# Substitutions in a minibinder against a U2A'/phosphoprotein 32 family A C-terminal domain-containing protein

The starting design is a 65-residue helical minibinder that lays its second helix across the strands and adjoining loops of the target, a U2A'/phosphoprotein 32 family A C-terminal domain-containing protein from Percomorphaceae. Every structure and effect described here is computed, not measured.

Target: MVKLSAELIEQAAQYTNPVRDRELDLRGYKIPVLENLGATLDQFDTIDFSDNEVRKLDGFPLLKRLKTLLMNNNRICRMGENLERSLPSLSELVLTNNNIQELGDLDPLASVKTLTLLSLLRNPVTNKKHYRLYVINKIPQIRVLDFQKVKLKIYSWSSTTD

Starting design: EDLQEKAERILKQVESGKITDPEAQRELLMILRVWLKVESNYMSDELKELFIEVIEMLRKMVERN

Folding the sequences together gives this model.
Amino acid sequence: MVKLSAELIEQAAQYTNPVRDRELDLRGYKIPVLENLGATLDQFDTIDFSDNEVRKLDGFPLLKRLKTLLMNNNRICRMGENLERSLPSLSELVLTNNNIQELGDLDPLASVKTLTLLSLLRNPVTNKKHYRLYVINKIPQIRVLDFQKVKLKIYSWSSTTD
Amino acid sequence: EDLQEKAERILKQVESGKITDPEAQRELLMILRVWLKVESNYMSDELKELFIEVIEMLRKMVERN
């Protein structure tokens, strides 16, 4: 396991990605805990944490610029509370192939009012009854869930079942 | 279905001009941008360039509306 230190953040690849966002590439370091992200100096639109060993989506300082978090292939089972305070511009959150098990574990995301795209593909939670309807009702700001658009008809039906 | 095959099918639909609804264009733009971010390291350079071209096409269409 590798500590997410300020030194690691400073030496990691930084570049303008194909969609012209500033991206920090922290893939594949076996990072177990998110910490020390103040060392990014809030200069990135996208941080890619894919292929690490992170268990909790938490530990963020105030990152006003961050719009996209790529968390593919981690071990996330819990979300931190008050993520919207640390990540006020977060729009895209990709949690593909993580360890989120229960529908209620997603509830902290409801307060992230800027969130428009969420992927939970290959998480145990996707096998729960009424998974898609639960997410659409709990986090109604999402426009794309699991890389499929959220249709207004489905959203309206979900609202009436609560 | 193979992700590359699925992506190529979607890119053909965009190139053919079959996606005219502005809301569908915005949502597809969002999807393709994230796909490119997630998968670009596993794509051939040719597929990556096609994604970039289609993304720019959609961005211009969305900006006009």

The binder's Met30, Ile31 and Val34 cover a largely hydrophobic patch around the target's Leu117, Val144 and Phe147. Its Leu36 rests on the target's Pro18 and Val19, and its Lys37 forms salt bridges with the target's Asp21 and Glu92. Each candidate is made from the best design so far and compared with it. Substitutions always refer to the binder.

Candidate 1. It seems from the prediction that the p.Asn41Lys variant binds the target far more strongly than the starting design. In the loop after helix 2, Asn41 only rests against the target's Arg27. Lysine keeps that contact and forms salt bridges with the target's Glu23 and Asp48, which probably outweigh the cost of placing a positive charge near Arg27. Lys41 is carried forward.

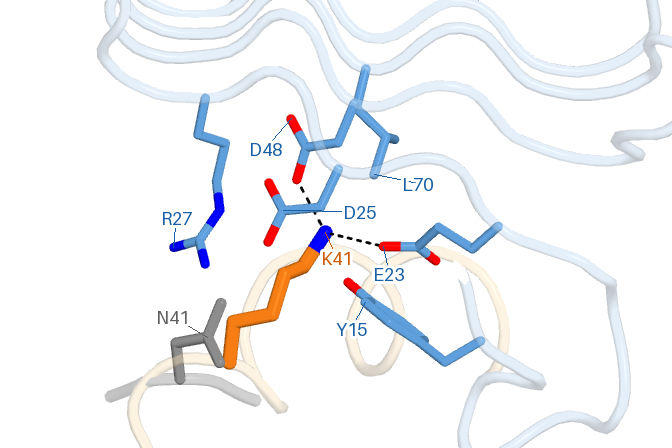
The p.Asn41Lys site, with the old side chain in gray, the new one in orange and target residues including Glu23, Arg27 and Asp48 in blue. In every panel, a dashed line is a polar contact in that particular model; the text counts only contacts that most of the models share.

Candidate 2. As a variant of the best design so far, p.Glu1Met/p.Glu27Tyr/p.Arg33Lys/p.Met57Lys is predicted to be a stronger binder. On helix 2, Tyr27 gives up glutamate's salt bridge with the target's Arg143 and lies against Arg143, Val144 and Lys149. Lys33 stays on the target's Val19, losing both a salt bridge with its Asp21 and an unfavorable approach to its Lys67. The binder's Glu23 also loses a salt bridge with Arg143, while positions 1 and 57 make no lasting contact. Broader packing by tyrosine may help, but no substitution is tested alone. All four are kept.

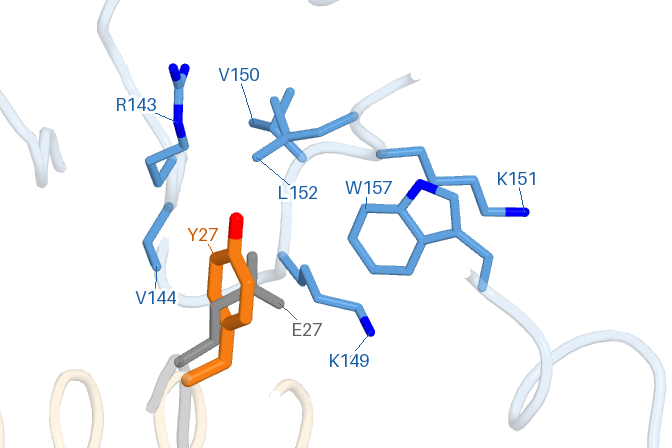
The p.Glu27Tyr site with the target's Arg143, Val144 and Lys149.

Candidate 3. Bearing p.Ser40Asp, the binder is expected to bind less strongly. Both residues, at the end of helix 2, touch the target's Pro18, and the binder's Val38 shifts from the target's Leu70 to Val94. Proline offers a carboxylate no partner, so the cost may lie in partly shielding a charge from water. Ser40 stays.

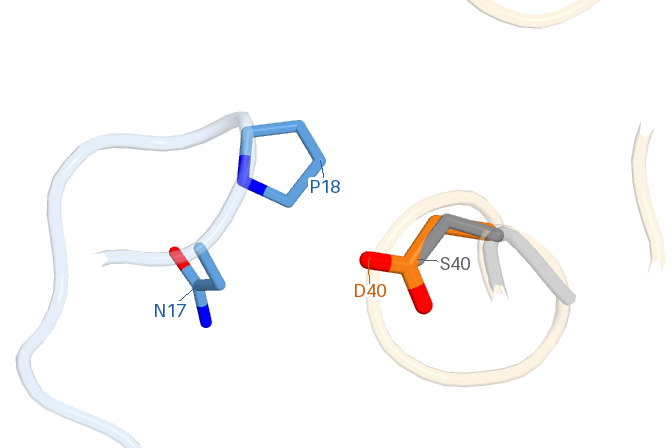
The p.Ser40Asp site with the target's Asn17 and Pro18.

Candidate 4. In the modelling, p.Glu23Phe/p.Ile31Val/p.Val38Thr/p.Lys41Asp appears to compromise binding severely. No reliable placement emerges, so the new contacts are unknown. Aspartate reverses the charge that pairs with the target's Glu23 and Asp48, a plausible cause. However, the candidate also shortens the side chain on the target's Val144 and Phe147 and makes the one on Leu70 polar. The set is dropped.

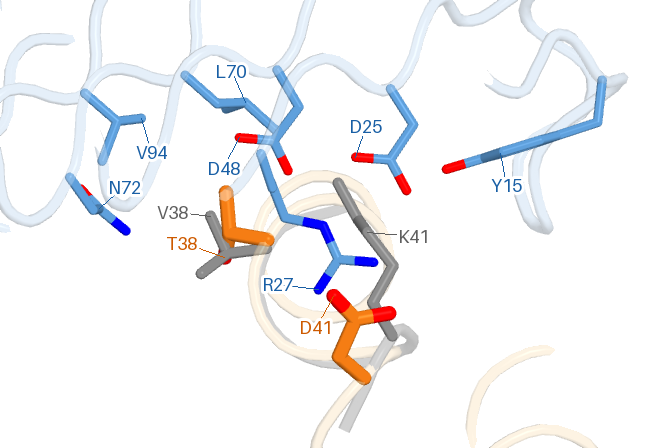
The p.Lys41Asp and p.Val38Thr sites, laid onto the earlier design's pose, with the target's Arg27, Asp48, Leu70 and Val94.

Candidate 5. The change is p.Tyr27Asp/p.Lys33Arg/p.Trp35Met/p.Tyr42Arg, and the predicted hold on the target is neither tighter nor looser. Asp27 exchanges contact with the target's Val144 for a salt bridge with Arg143, and Arg33 remains on Val19. Met35 sits against the target's Phe147, which tryptophan only grazes, while Arg42 loses tyrosine's hydrogen bond to the target's Arg27. Gains and losses may cancel. None of these is kept.

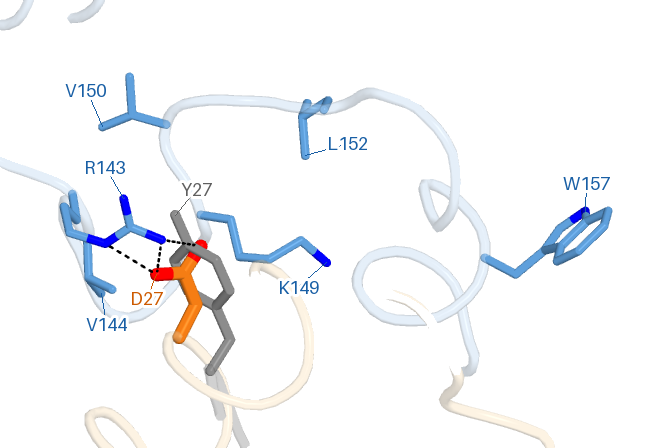
The p.Tyr27Asp site with the target's Arg143, Val144 and Lys149.

Candidate 6. The p.Glu23Tyr/p.Tyr27Trp/p.Tyr42His/p.Lys48Gln variant seems, by prediction, to bind less strongly than the best design so far. Trp27 meets the same target residues as tyrosine, and position 23 still has no lasting partner. His42 loses the hydrogen bond to the target's Arg27, and Gln48 on helix 3 only brushes the Pro18 that lysine rests on. These thinner contacts could explain the decline, and the set is discarded.

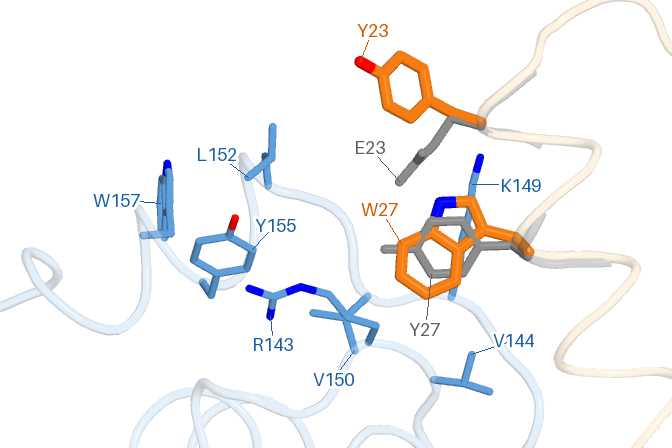
The p.Tyr27Trp and p.Glu23Tyr sites with the target's Arg143, Val144, Lys149 and Leu152.

Candidate 7. As a variant of the best design so far, p.Met30Leu is computed to be about as effective a binder. Methionine here touches the target's Val144, and leucine also reaches Glu92 and Leu117. The extra contact brings no clear gain, suggesting that either hydrophobic side chain fills this spot adequately. Met30 stays.

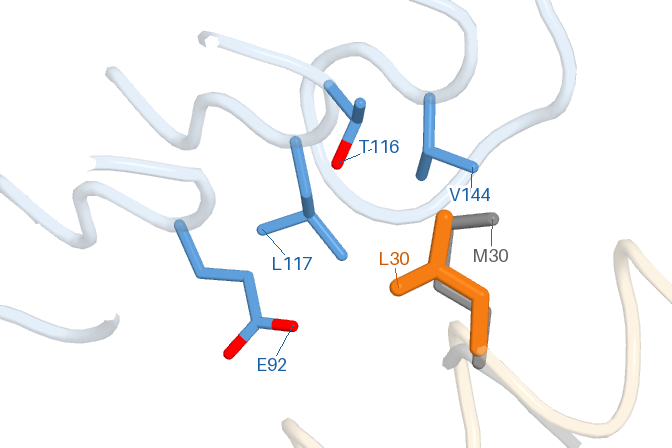
The p.Met30Leu site with the target's Glu92, Thr116, Leu117 and Val144.

Candidate 8. Bearing p.Glu56Asp, the binder is predicted to bind with essentially unchanged strength. On helix 3, glutamate scarcely reaches the target's Arg20, whereas aspartate forms a salt bridge with it. Such a pair at the rim probably adds little because water competes for both charges. Glu56 stays.

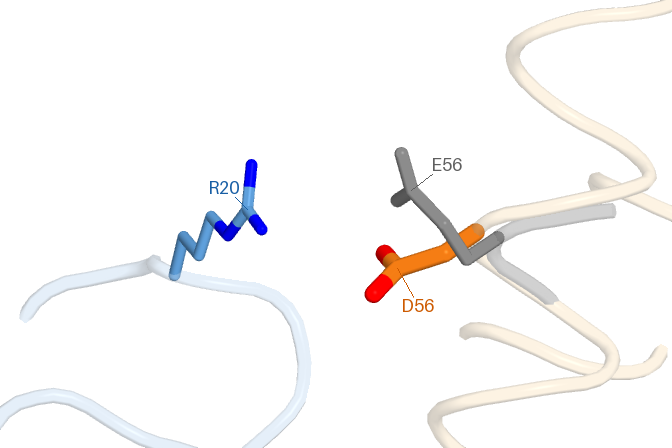
The p.Glu56Asp site with the target's Arg20.

Candidate 9. According to the model, p.Asp21Leu appears to compromise binding greatly. The binder's Asp21, in the loop before helix 2, has no lasting target contact, yet the variant cannot be placed with confidence. Contacts do not explain this. Aspartate often caps the start of a helix by accepting backbone hydrogen bonds, which leucine cannot do, so the cause may lie within the binder. Asp21 stays.

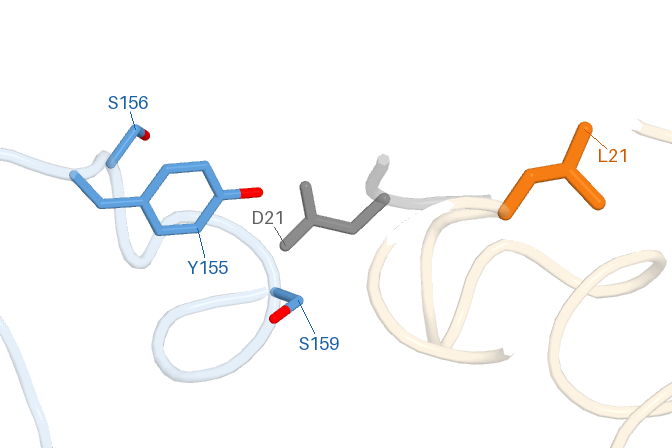
The p.Asp21Leu site, laid onto the earlier design's pose, with the target's Tyr155, Ser156 and Ser159.

Candidate 10. The change is p.Lys41Glu, and the computed hold on the target is much looser. Glutamate pairs with the target's Arg27 but forfeits the salt bridges with its Glu23 and Asp48. The binder's Tyr42 also loses its hydrogen bond, Lys48 leaves the target's Pro18, and Val38 moves from Leu70 to Val94. This part of the target evidently prefers a positive partner despite its arginine. Lys41 stays.

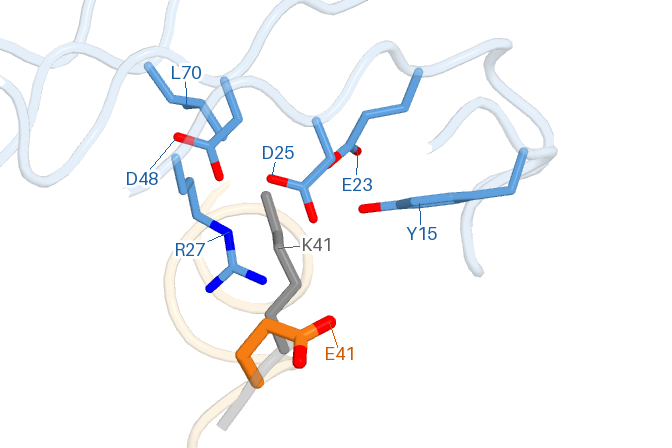
The p.Lys41Glu site with the target's Glu23, Asp25, Arg27 and Asp48.

Candidate 11. The prediction suggests that the p.Tyr42Asp variant binds less strongly than the best design so far. In this loop position, a salt bridge with the target's Arg27 replaces tyrosine's hydrogen bond to it. The contacts alone do not account for the decline, though the target's nearby acidic residues may repel an added carboxylate. Tyr42 stays.

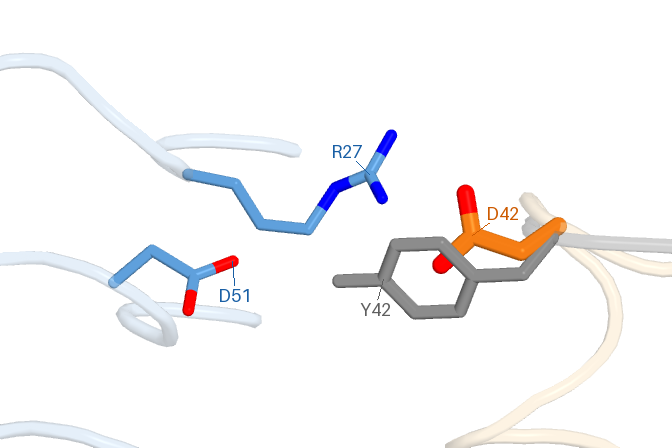
The p.Tyr42Asp site with the target's Arg27 and Asp51.

Candidate 12. As a variant of the best design so far, p.Asp21Thr/p.Tyr27Asn/p.Ile31Phe/p.Arg59Lys is modelled as a weaker binder. Asn27 only skims the target residues that tyrosine covers. Phe31 keeps the target's Phe147 but loses Val144, as does the binder's Met30. Thr21 makes no lasting contact, and Lys59 removes a like-charge approach to the target's Arg20. Poorer coverage of Val144 is a plausible cause, though it is not isolated. The set is dropped.

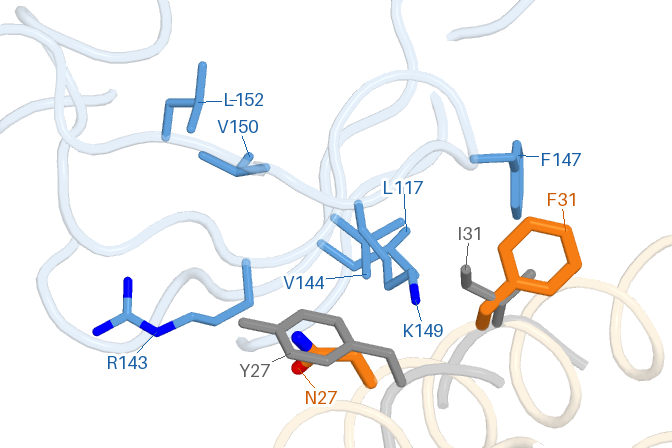
The p.Tyr27Asn and p.Ile31Phe sites with the target's Arg143, Val144, Phe147 and Lys149.

Candidate 13. Bearing p.Lys33Trp, the binder is expected to bind far less strongly. Lysine lies on the target's Val19. With tryptophan the binder docks differently, the new side chain touching the target's Asn17 and Pro18 and hydrogen bonding to its Glu23. The rigid ring may not fit where flexible lysine and arginine do. Lys33 stays.

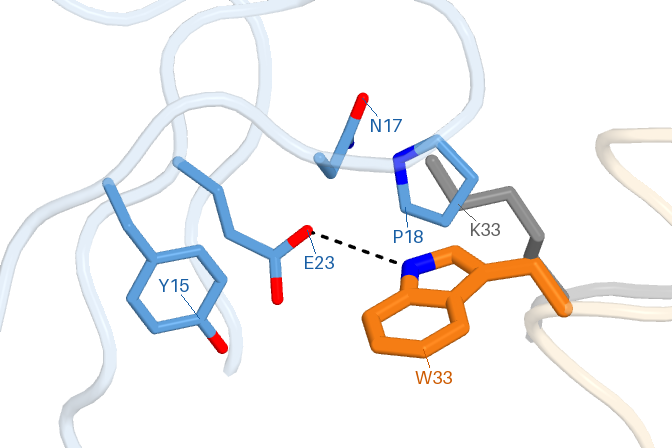
The p.Lys33Trp site, with the old binder laid onto the new pose, beside the target's Asn17, Pro18 and Glu23.

Candidate 14. In the calculation, p.Leu36Pro appears to compromise binding heavily. Leucine rests on the target's Pro18, whereas proline has no lasting contact and the binder sits differently. Proline lacks the backbone amide hydrogen that a helix needs, so it probably distorts helix 2 as well as removing a hydrophobic contact. Leu36 stays.

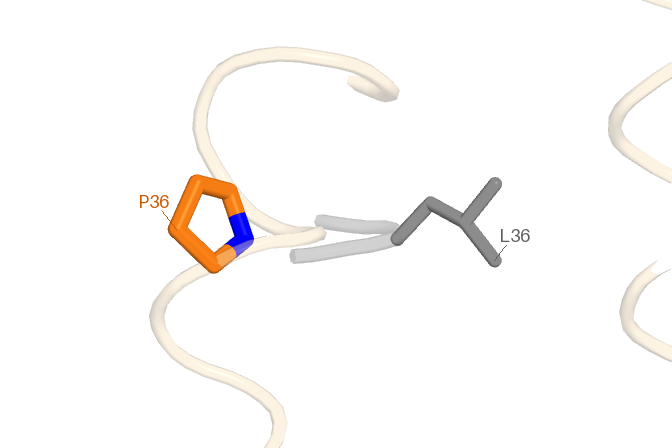
The p.Leu36Pro site, with the old binder laid onto the new pose and no target residue close enough to draw.

Candidate 15. The change is p.Arg26Gln/p.Lys41Ser/p.Lys48Arg/p.Glu56His, and the predicted hold on the target is much looser. Ser41 hydrogen bonds to the target's Arg27 but cannot replace lysine's salt bridges. Gln26, Arg48 and His56 have no lasting partners, and the binder's Met30 and Tyr42 lose their contacts with Val144 and Arg27. Removing Lys41 is the likeliest cause given candidates 1 and 10, though the others may contribute. Nothing is kept.

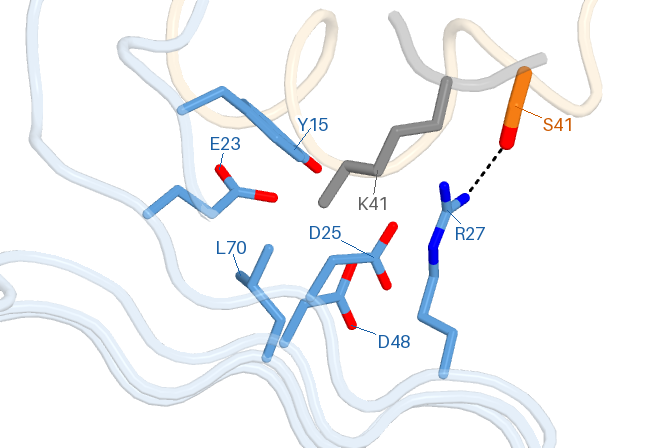
The p.Lys41Ser site with the target's Glu23, Arg27 and Asp48.

Candidate 16. It seems from the model that the p.Asp21Tyr variant binds far less strongly than the best design so far. As with leucine, no trustworthy arrangement is found, although aspartate has no lasting target contact to lose. Tyrosine is also poorly suited to capping a helix. Asp21 stays.

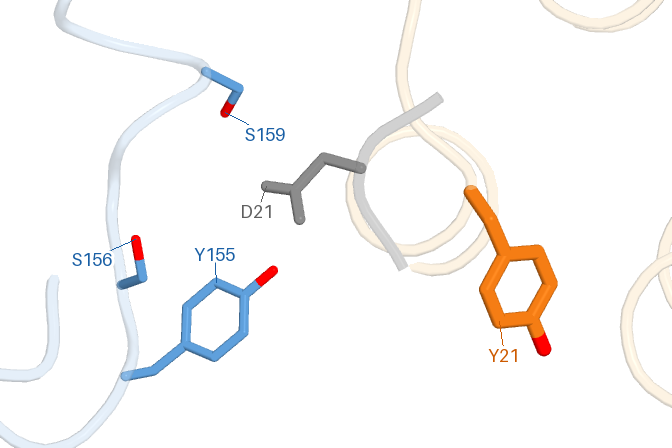
The p.Asp21Tyr site, laid onto the earlier design's pose, with the target's Tyr155, Ser156 and Ser159.

Candidate 17. As a variant of the best design so far, p.Asp21Gln is predicted to be a much weaker binder. The binder takes a different position, with Gln21 just grazing the target's Thr96 and Arg122. Polarity alone therefore seems insufficient. Glutamine caps helices poorly, while threonine, present in the milder decline of candidate 12, caps them well. Asp21 stays.

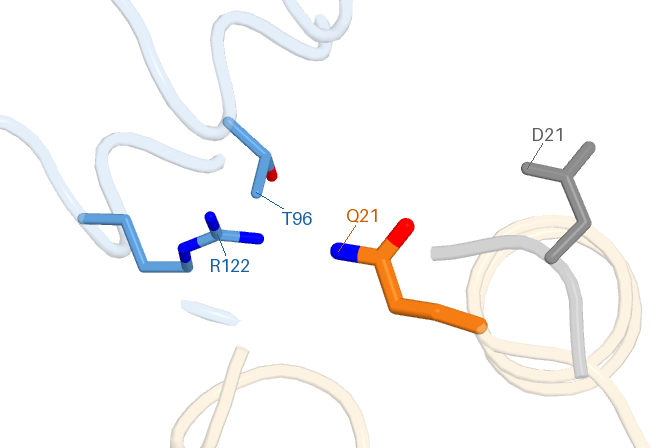
The p.Asp21Gln site, with the old binder laid onto the new pose, beside the target's Thr96 and Arg122.

Candidate 18. Bearing p.Ala24Asp, the binder is computed to bind more strongly. Alanine, early in helix 2, has no lasting contact, whereas aspartate forms a salt bridge with the target's Lys149. The binder's Tyr27 leaves the target's Arg143, meets Gln148 and hydrogen bonds to the backbone of Phe147, while Trp35 settles against Phe147. The gain probably reflects both the charge pair and this closer fit. Asp24 is carried forward.

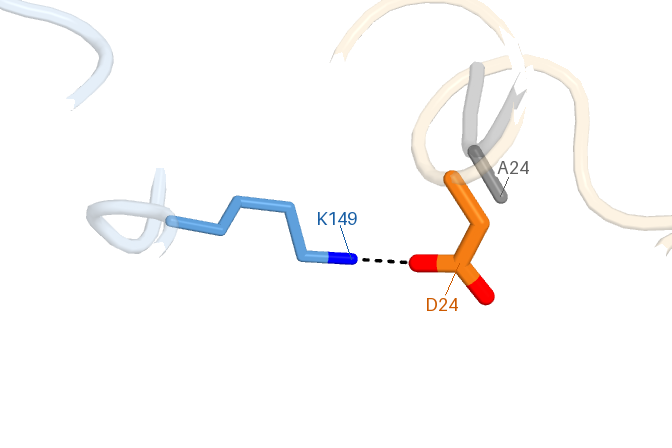
The p.Ala24Asp site with the target's Lys149.

Candidate 19. In the prediction, p.Glu23Asn/p.Leu36Lys/p.Val38Leu/p.Tyr42Gln appears to compromise binding severely. The variant has no dependable placement. It puts a charge where Leu36 covers the target's Pro18 and Val19, enlarges the side chain on Leu70, and replaces the tyrosine bonded to Arg27. The binder's Glu23 only brushes the target beforehand. The effects cannot be separated, and the set is dropped.

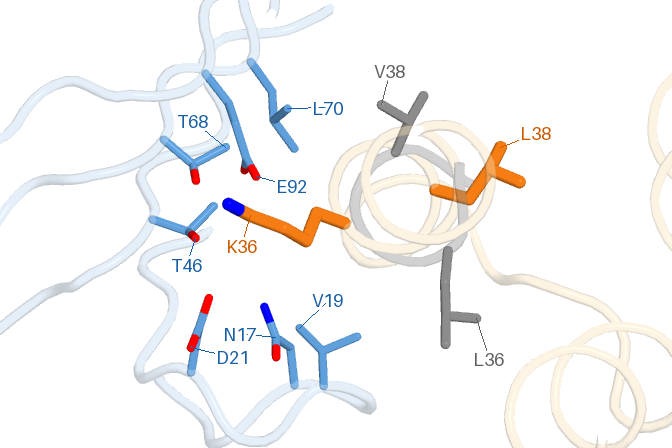
The p.Leu36Lys and p.Val38Leu sites, laid onto the earlier design's pose, with the target's Asn17, Val19, Thr68 and Leu70.

The best design overall is candidate 18, which carries p.Glu1Met/p.Ala24Asp/p.Glu27Tyr/p.Arg33Lys/p.Asn41Lys/p.Met57Lys. It is predicted to bind far more strongly than the starting design, with a confidently modelled interface.

Final design: MDLQEKAERILKQVESGKITDPEDQRYLLMILKVWLKVESKYMSDELKELFIEVIEKLRKMVERN

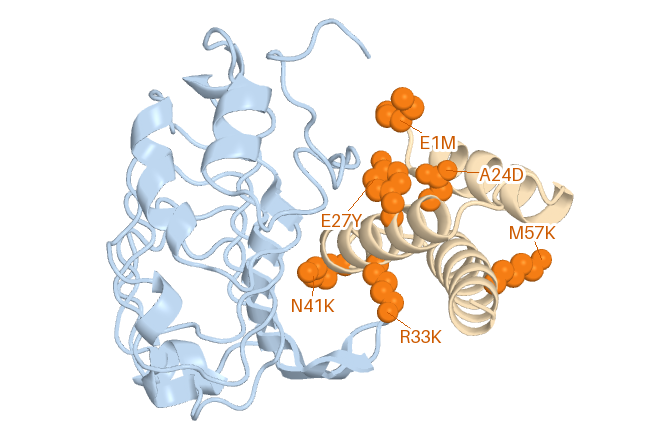
The final complex, with the target in pale blue, the binder in pale orange and side chains that differ from the start as orange spheres.

For this target, the predictions favor a helix with a hydrophobic middle and a matched charge at each end. The clearest preferences are for the binder's Lys41, facing the target's Glu23 and Asp48, and its Asp24, facing Lys149. Between them, the binder's Tyr27, Met30 (or leucine), Ile31, Val34 and Trp35 cover the patch around the target's Leu117, Val144 and Phe147. Its Leu36, a flexible Lys33 and a small, neutral Ser40 suit the target's Pro18–Val19 loop. The binder's Lys37 pairs with the target's Asp21 and Glu92, and Val34 and Lys37 are untested by substitution.

The predictions also favor keeping the binder's Tyr42, and its Asp21, which probably supports helix 2. They disfavor acidic residues at binder positions 40 to 42, tryptophan at 33 and proline at 36. A new salt bridge is not enough in itself: pairing with the target's Arg20 brings no predicted gain, and pairing with its Arg27 accompanies weaker predicted binding.